# Mutations in a nanobody against a Lactococcus universal stress protein

The starting design is a nanobody that lays its CDR3 loop along a strand of its target, a universal stress protein from Lactococcus. All structures and binding effects described here are computed, and none is measured.

Target sequence: MRDEYKKILVAVDGSDQSKEAIHEAVAIAKRNKTSLFVLHVKDETRLRGTPYALAINLDDLETESKEIIAEVEVLINDEVEFEVHAFTGNPKKEIINFAKQFELDLIVVGSNGKGLLDRMLVGSTTSYVVNHAPCNVMVVK

Starting nanobody: QLQLVESGGGLVQAGGSMRLSCAASRNVIDYIMGWHRQAPGKQRELVAKIEDEIIDYADSVKGRFTISRDNTKNTVYLQMNSLKVEDTAVYYCAARKSGRRIYYWGQGTQVTVSS

Backbone model:
């Protein structure tokens, strides 16, 4: 029987819902007196094209990731201890693999990712995580 | 903002040696740099850390592993000698600035020690 969450992940992608997910994850980590795992998966599907285009796309992906992580640092504002993980992969698969590897007991995600698909739709990454996660998932609208 | 990339992992026979590298995306002279590892079914454990000139090792690796840093290359190394099957794990580079609550982690590199 679960008394409290001890290994909490927030997956981030720079979207507005991702920022709301960060706020909720920080609140949960504070109530549970635990640290927070922060994961940003640099979407590998953006690493396509000619060798020249691939080099530019890789640089853009790295720059975007650094900006997302910088924003996460501002939003968390040192209110909890947290660890940042950022690596290239398929967001759907990497979130699940990360949860298994670190034996997480809660995954916090926004209802949608980047893009304008709205309020009432659940993004494909979020839907996949809900269906395949080895632990509880909180979807933040 | 700080990104860490490990390299140098792979397969090695027991008794062998291997050197891991961790490249940082910026100057890390003011950071506590460390190596952690996670074996299958176990929690991550600290292997070695370096803060300024202070070095600390896990008891299980003392005398066999050496951490060092090259601040001109923003790189931290882990020299692993006399490797044992028990050293098989994913090895992570991690960094934290003293007084901050953020810990930056690399993706990890697999080290497999075969008998």
């Amino acid at each position: 029987m679960r008394d409290e969450y001890k290994k909490i992940l927030v997956a981030v992608d720079g979207s507005d819902q991702s920022k709301e997910a960060i706020h909720e994850a920080v609140a949960i980590a504070k109530r549970n007196k635990t640290s927070l795992f922060v994961l940003h998966v640099k979407d590998e599907t953006r690493l396509r094209g000619t060798p020249y285009a691939l080099a530019i796309n890789l640089d853009d992906l790295e720059t975007e990731s650094k900006e997302i992580i910088a924003e996460v640092e501002v939003l968390i504002n040192d209110e909890v201890e947290f660890e940042v993980h950022a690596f290239t992969g398929n967001p759907k698969k990497e979130i699940i693999n990360f949860a298994k590897q670190f034996e997480l007991d809660l995954i916090v995600v926004g209802s949608n990712g980047k893009g304008l698909l709205d309020r009432m739709l659940v993004g494909s990454t979020t839907s996949y995580v809900v269906n395949h996660a080895p632990c509880n998932v909180m979807v933040v609208k | 903002q700080l990104q860490l990339v490990e390299s140098g992992g792979g397969l090695v026979q027991a008794g062998g040696s291997m050197r891991l590298s961790c490249a940082a995306s910026r100057n890390v002279i003011d950071y506590i740099m460390g190596w952690h590892r996670q074996a299958p079914g176990k929690q991550r454990e600290l292997v070695a850390k370096i803060e300024d000139e202070i070095i600390d090792y896990a008891d299980s690796v003392k005398g066999r592993f050496t951490i060092s840093r090259d601040n001109t290359k923003n790189t931290v190394y882990l020299q692993m000698n006399s490797l044992k099957v028990e050293d098989t794990a994913v090895y992570y580079c991690a960094a934290r600035k003293s007084g901050r609550r953020i810990y930056y982690w690399g993706q990890g590199t697999q080290v497999t020690v075969s008998s």

Numbering is sequential along each chain and follows no antibody scheme. Binder Arg101, Tyr103 and Trp105 form backbone hydrogen bonds with target Phe82 and Val84, while binder Arg100 and Tyr104 reach the target's acidic Asp78 and Glu73. From the framework, Arg44 forms a salt bridge with target Glu83, and Gln38 and Tyr92 hydrogen-bond to target Gln101.

Every mutation is in the binder. Each candidate is built from and compared with the reference, the best design so far.

## R100S/R101Y

Arg100 pairs with target Asp78, while Arg101 hydrogen-bonds to the backbone of target Asp78 and Glu79. What happens with serine and tyrosine in their places?

Prediction: The pair is strongly deleterious, and no reliable binding pose emerges. Removing two positive charges beside an acidic loop is a likely cause.

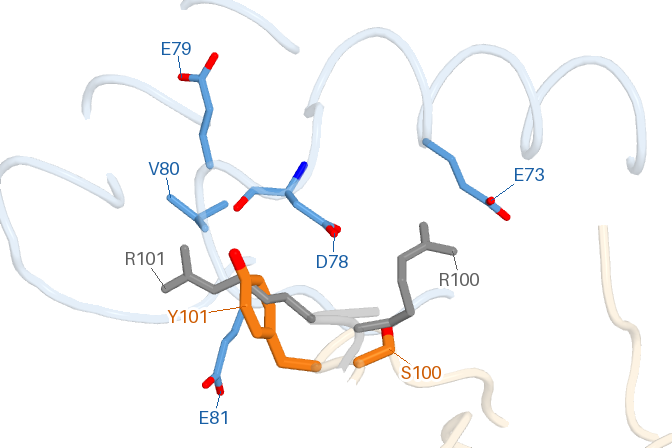
R100S/R101Y overlaid on the reference pose, with old side chains gray, new ones orange, and target Glu73, Asp78, Glu79, Val80 and Glu81 blue. Only one of the repeated predictions is pictured each time, with dashes for its possible hydrogen bonds; the description keeps to bonds found in a majority of the models.

## I102E/Y103K

Ile102 rests against target Glu73, Phe82 and Val84, and Tyr103 against target Glu83. How do charged replacements fare?

Prediction: They are computed to be highly unfavorable, leaving the binder's placement uncertain. Glutamate may be ill suited to a partly hydrophobic site beside another acid, though the lysine could also contribute.

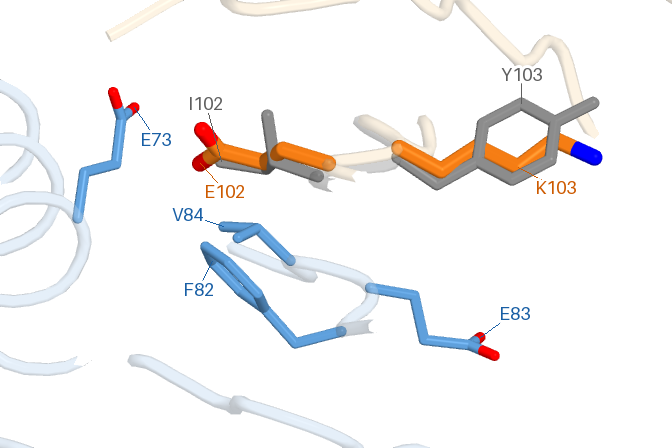
I102E/Y103K overlaid on the reference pose, with target Glu73, Phe82, Glu83 and Val84.

## Y103F/Y104F

Tyr103 lies against target Glu83, and Tyr104 hydrogen-bonds to target Glu73. What if both lose their hydroxyl groups?

Prediction: The complex is expected to be greatly destabilized, with no clear pose. Phenylalanine cannot make the bond to Glu73, which may explain part of the loss.

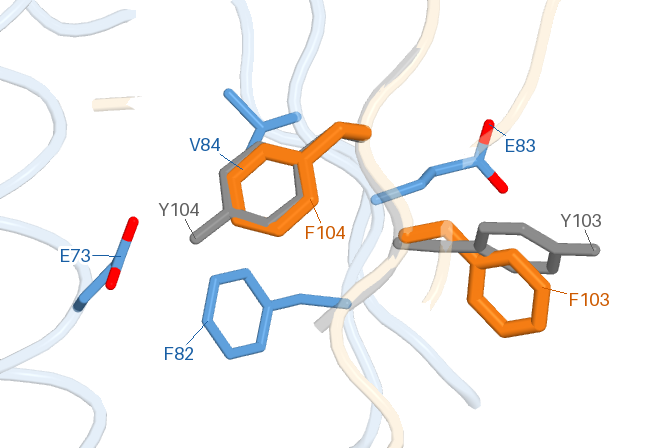
Y103F/Y104F on the reference pose, beside target Glu73, Phe82, Glu83 and Val84.

## R101F/I102L

Arg101 lies along the target loop from Asp78 to Glu81, and Ile102 touches the adjoining strand. What do phenylalanine and leucine do here?

Prediction: Together they are severely damaging, and no dependable interface is modelled. Lost arginine hydrogen bonds, leucine's different branching, or both could be responsible.

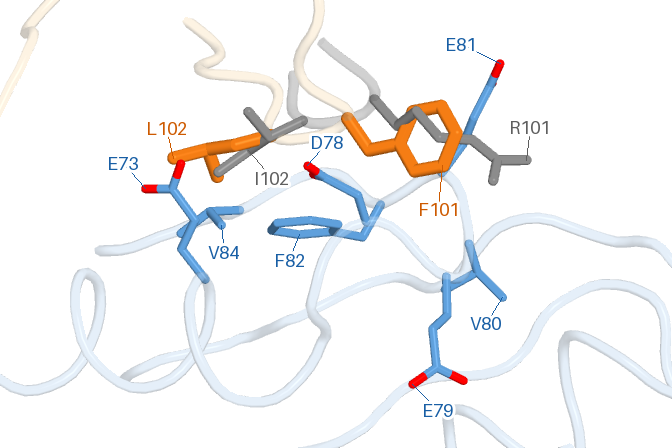
R101F/I102L with target Glu73, Asp78 through Phe82, and Val84.

## I102L/Y103W

Ile102 contacts target Phe82 and Val84, and Tyr103 contacts the intervening Glu83. How does leucine fare alongside a larger aromatic ring?

Prediction: This candidate is very unfavorable and has no well-defined pose. Either new shape might disturb the pairing of the backbones.

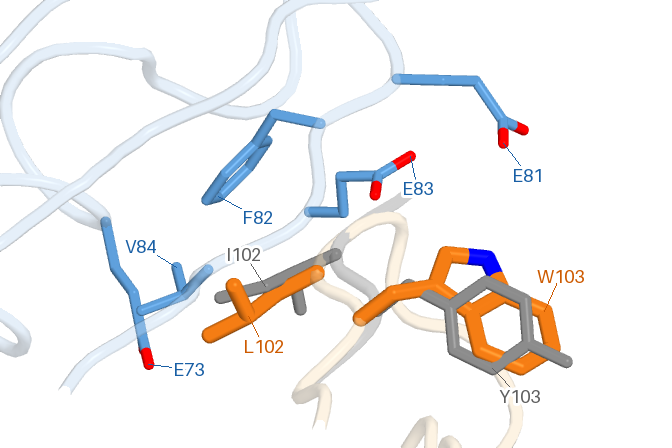
I102L/Y103W with target Glu73 and Glu81 through Val84.

## R101V

Arg101 hydrogen-bonds to the target loop and leans on its Asp78, Val80 and Glu81. What does valine do as the only mutation?

Prediction: It is strongly deleterious, and the binder cannot be placed reliably. The arginine itself evidently matters, probably for its reach, charge and hydrogen-bond donors.

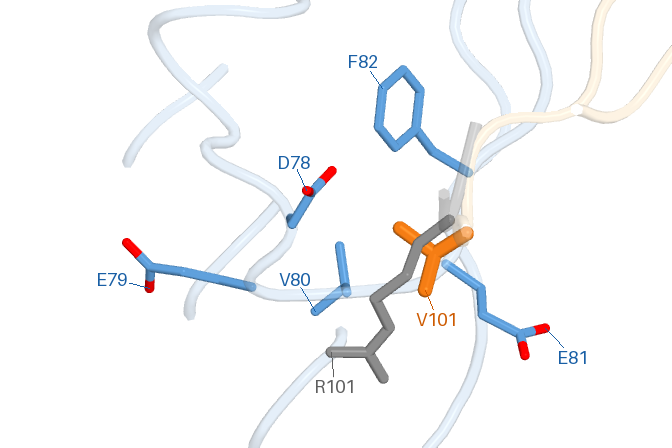
R101V beside target Asp78 through Phe82.

## I102F

Ile102 sits among target Glu73, Phe82 and Val84. What is the effect of an aromatic ring there?

Prediction: The ring is computed to destabilize the complex greatly, leaving no convincing pose. Both residues are hydrophobic, so size or shape is the likely problem.

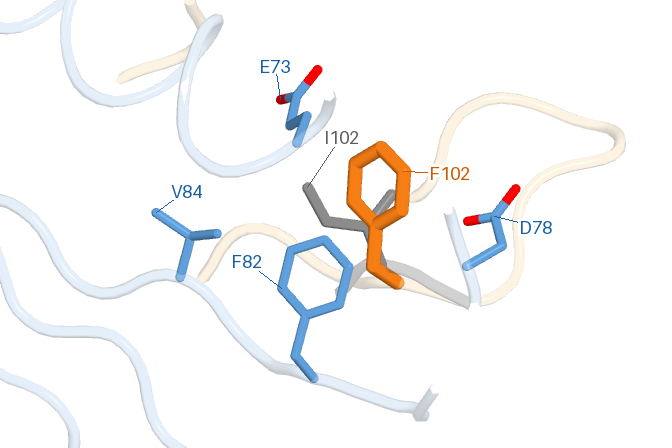
I102F with target Glu73, Asp78, Phe82 and Val84.

## Y103F/Y104I

Tyr103 and Tyr104 meet target Glu83 and Glu73, respectively. What if they become phenylalanine and isoleucine?

Prediction: The combination is highly damaging, and the interface is unresolved. Again position 104 cannot hydrogen-bond to Glu73, a plausible cause that this pair does not isolate.

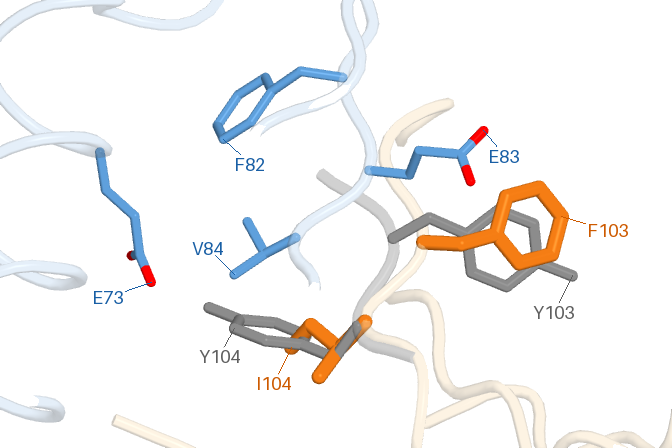
Y103F/Y104I on the reference pose, with target Glu73, Phe82, Glu83 and Val84.

## R100G

Arg100 forms a salt bridge with target Asp78. What follows from removing its side chain?

Prediction: Glycine is very unfavorable and yields no trustworthy pose. This reference may depend on the salt bridge, or glycine may make CDR3 too flexible.

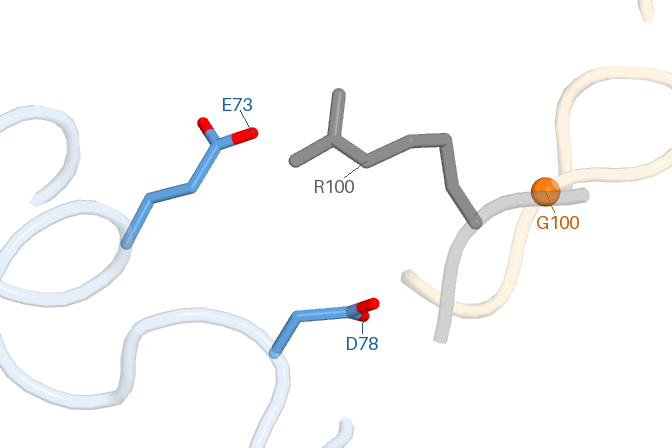
R100G near target Glu73 and Asp78.

## Y103W/Y104R

Tyr103 touches target Glu83, and Tyr104 both touches and hydrogen-bonds to target Glu73. How do tryptophan and arginine compare?

Prediction: They are strongly deleterious, with no settled binding arrangement. A positive charge near Glu73 is apparently not enough to offset replacing both tyrosines.

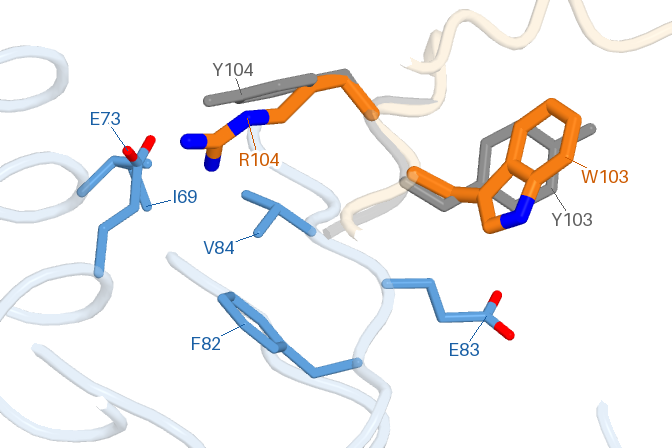
Y103W/Y104R on the reference pose, with target Ile69, Glu73, Phe82, Glu83 and Val84.

## I102V

Ile102 contacts target Glu73, Phe82 and Val84. What happens when it is shortened by one carbon?

Prediction: Valine is computed to stabilize the complex greatly, and this candidate becomes the reference. Val102 touches only Phe82, while binder Arg100 gains a salt bridge with target Glu73. Valine keeps the beta branching that suits a strand, and its smaller size may let those charges meet.

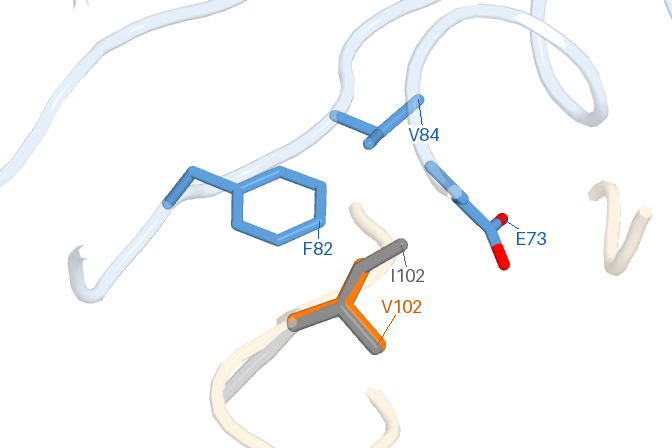
I102V with target Glu73, Phe82 and Val84.

## V102L

Val102 rests on target Phe82. How does leucine behave there?

Prediction: Leucine is severely damaging, and the pose becomes uncertain. It is longer and branches farther from the backbone, which suggests that the site prefers a compact, beta-branched residue.

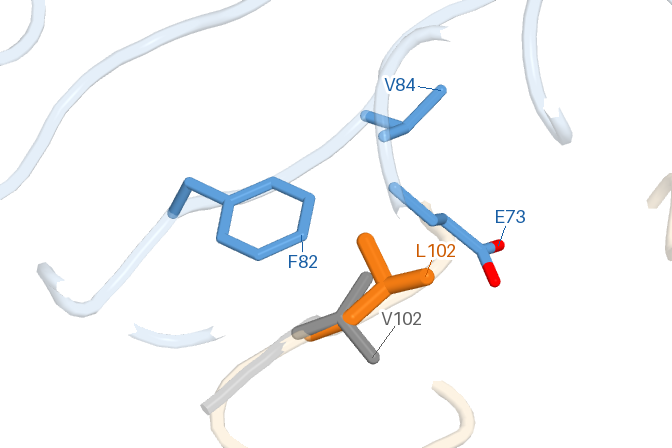
V102L with target Glu73, Phe82 and Val84.

## Y103W/Y104F

Tyr103 still lies against target Glu83, and Tyr104 still bonds to target Glu73. What do other aromatics do with Val102 in place?

Prediction: The pair is highly unfavorable. Trp103 keeps the backbone bonds and the Glu83 contact, but Phe104 leaves Glu73 for target Val84, and binder Gln38 loses its bond to target Gln101. The missing hydrogen bonds probably contribute.

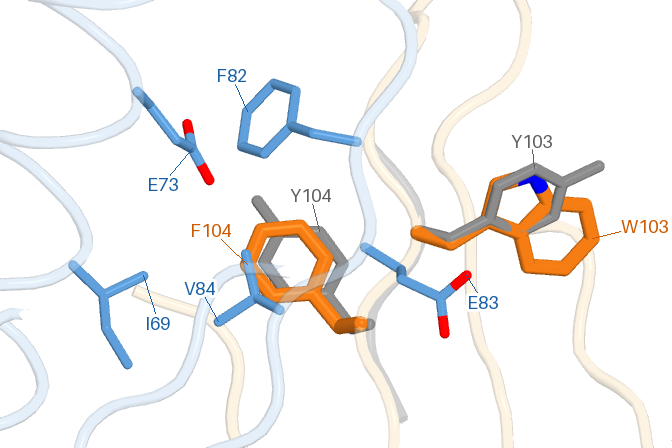
Y103W/Y104F with target Ile69, Glu73, Phe82, Glu83 and Val84.

## V28I/Y103S

Val28, in CDR1, has no consistent target contact. Tyr103 touches target Glu83 and pairs its backbone with target Phe82 and Val84. What do isoleucine and serine change?

Prediction: The pair is beneficial, and both mutations join I102V in the reference. Ile28 likewise makes no lasting contact, while Ser103 keeps the backbone bonds and gives up the Glu83 contact. The ring thus seems dispensable, but the contacts do not explain the gain, and neither mutation can be credited alone.

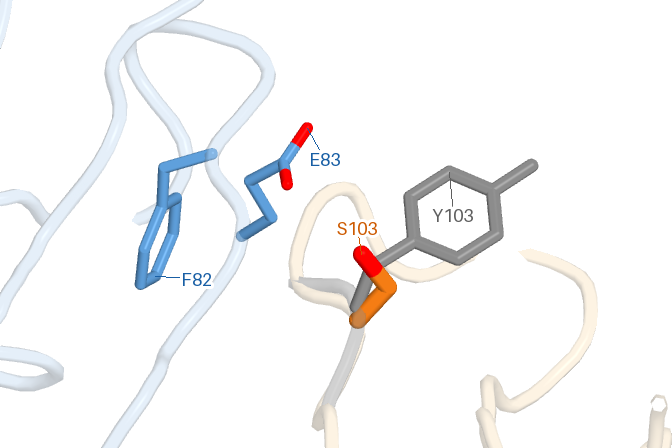
Y103S beside target Phe82 and Glu83.

## V102L/S103I

Val102 touches target Phe82, and the Ser103 backbone pairs with the target strand. What if both side chains become larger and more hydrophobic?

Prediction: A large destabilization is expected, with no reliable pose. Leucine was damaging alone and may be sufficient here, so isoleucine's effect is unclear.

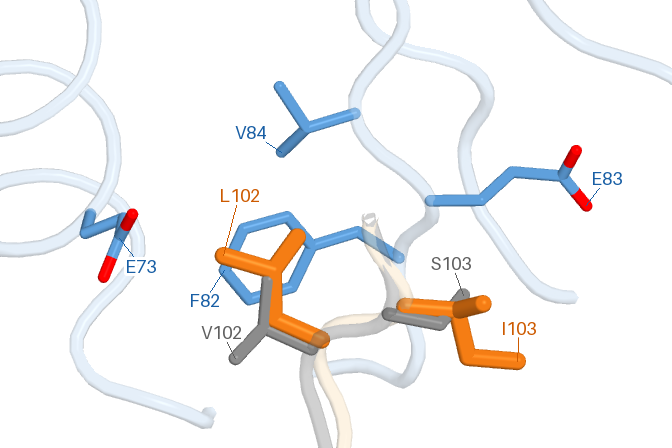
V102L/S103I on the reference pose, with target Glu73, Phe82, Glu83 and Val84.

## R96T/R100H

Arg96 only grazes target Glu81, whereas Arg100 forms salt bridges with target Glu73 and Asp78. How do threonine and histidine fare?

Prediction: The pair is about neutral, and the reference is retained. Thr96 makes no persistent contact, and His100 just brushes Glu81. The contacts do not explain why losing the salt bridges is tolerated, although this reference may rely on them less than the starting design relied on Arg100.

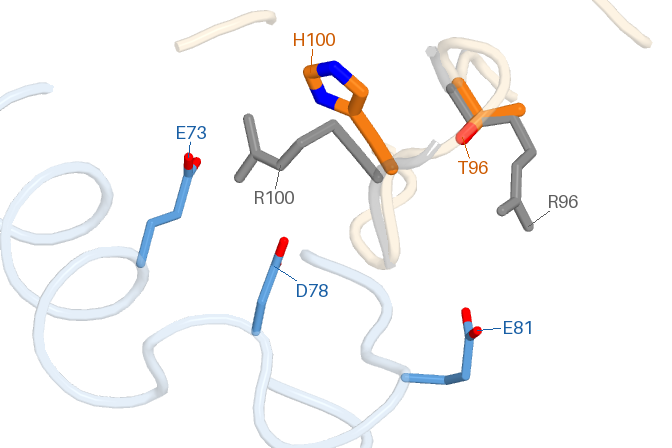
R96T/R100H with target Glu73, Asp78 and Glu81.

## R100Y/S103H

Arg100 bridges target Glu73 and Asp78, while Ser103 meets the target only through its backbone. What do tyrosine and histidine bring?

Prediction: They are computed to be unfavorable and are not kept. Tyr100 hardly reaches Asp78. His103 retains the backbone pairing, hydrogen-bonds to target Glu81 and touches target Glu83, and binder Arg101 gains a backbone hydrogen bond to Asp78. Since the previous candidate lost the same salt bridges without clear cost, the fit of the new rings may be at fault.

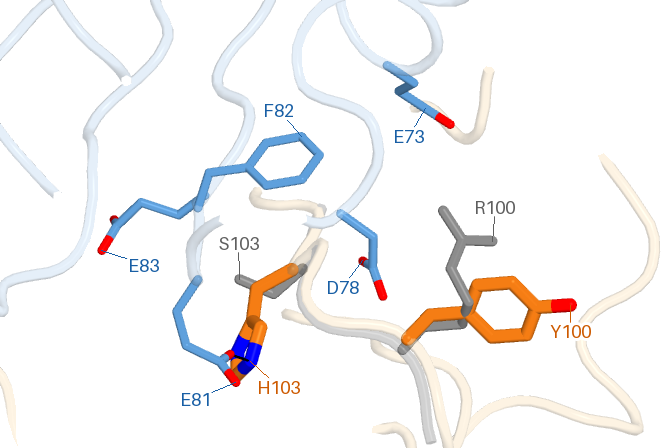
R100Y/S103H with target Glu73, Asp78, Glu81, Phe82 and Glu83.

## V28I/I102V/Y103S and what the target favors

The best design overall carries V28I/I102V/Y103S. It is predicted to be far more favorable than the start, with a confidently modelled interface.

Final nanobody: QLQLVESGGGLVQAGGSMRLSCAASRNIIDYIMGWHRQAPGKQRELVAKIEDEIIDYADSVKGRFTISRDNTKNTVYLQMNSLKVEDTAVYYCAARKSGRRVSYWGQGTQVTVSS

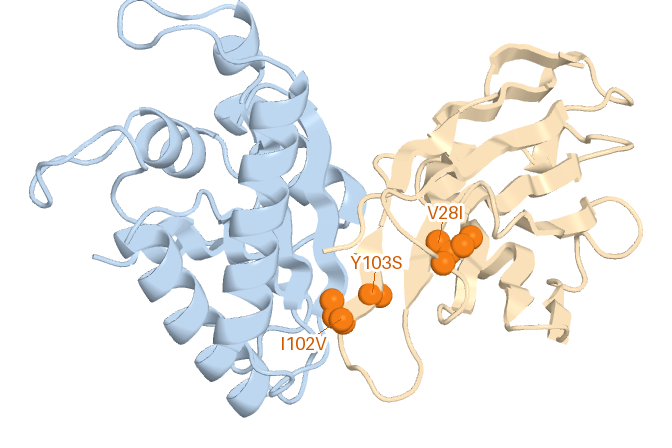
The final complex, with the target pale blue, the binder pale orange, and the side chains changed by V28I/I102V/Y103S as orange spheres.

The predictions favor a binder whose backbone at positions 101, 103 and 105 pairs with target Phe82 and Val84, supported by framework Gln38, Arg44 and Tyr92. Within CDR3, they favor arginine at 101 for the target's acidic loop, a small beta-branched valine at 102, and tyrosine at 104 for target Glu73, although position 104 is only ever changed together with 103. Serine suffices at 103. Arginine at 100 supplies salt bridges, but histidine is tolerated alongside R96T.

The predictions argue against glycine at 100, uncharged replacements at 101, leucine or phenylalanine at 102, and combinations that remove the hydroxyl of Tyr104.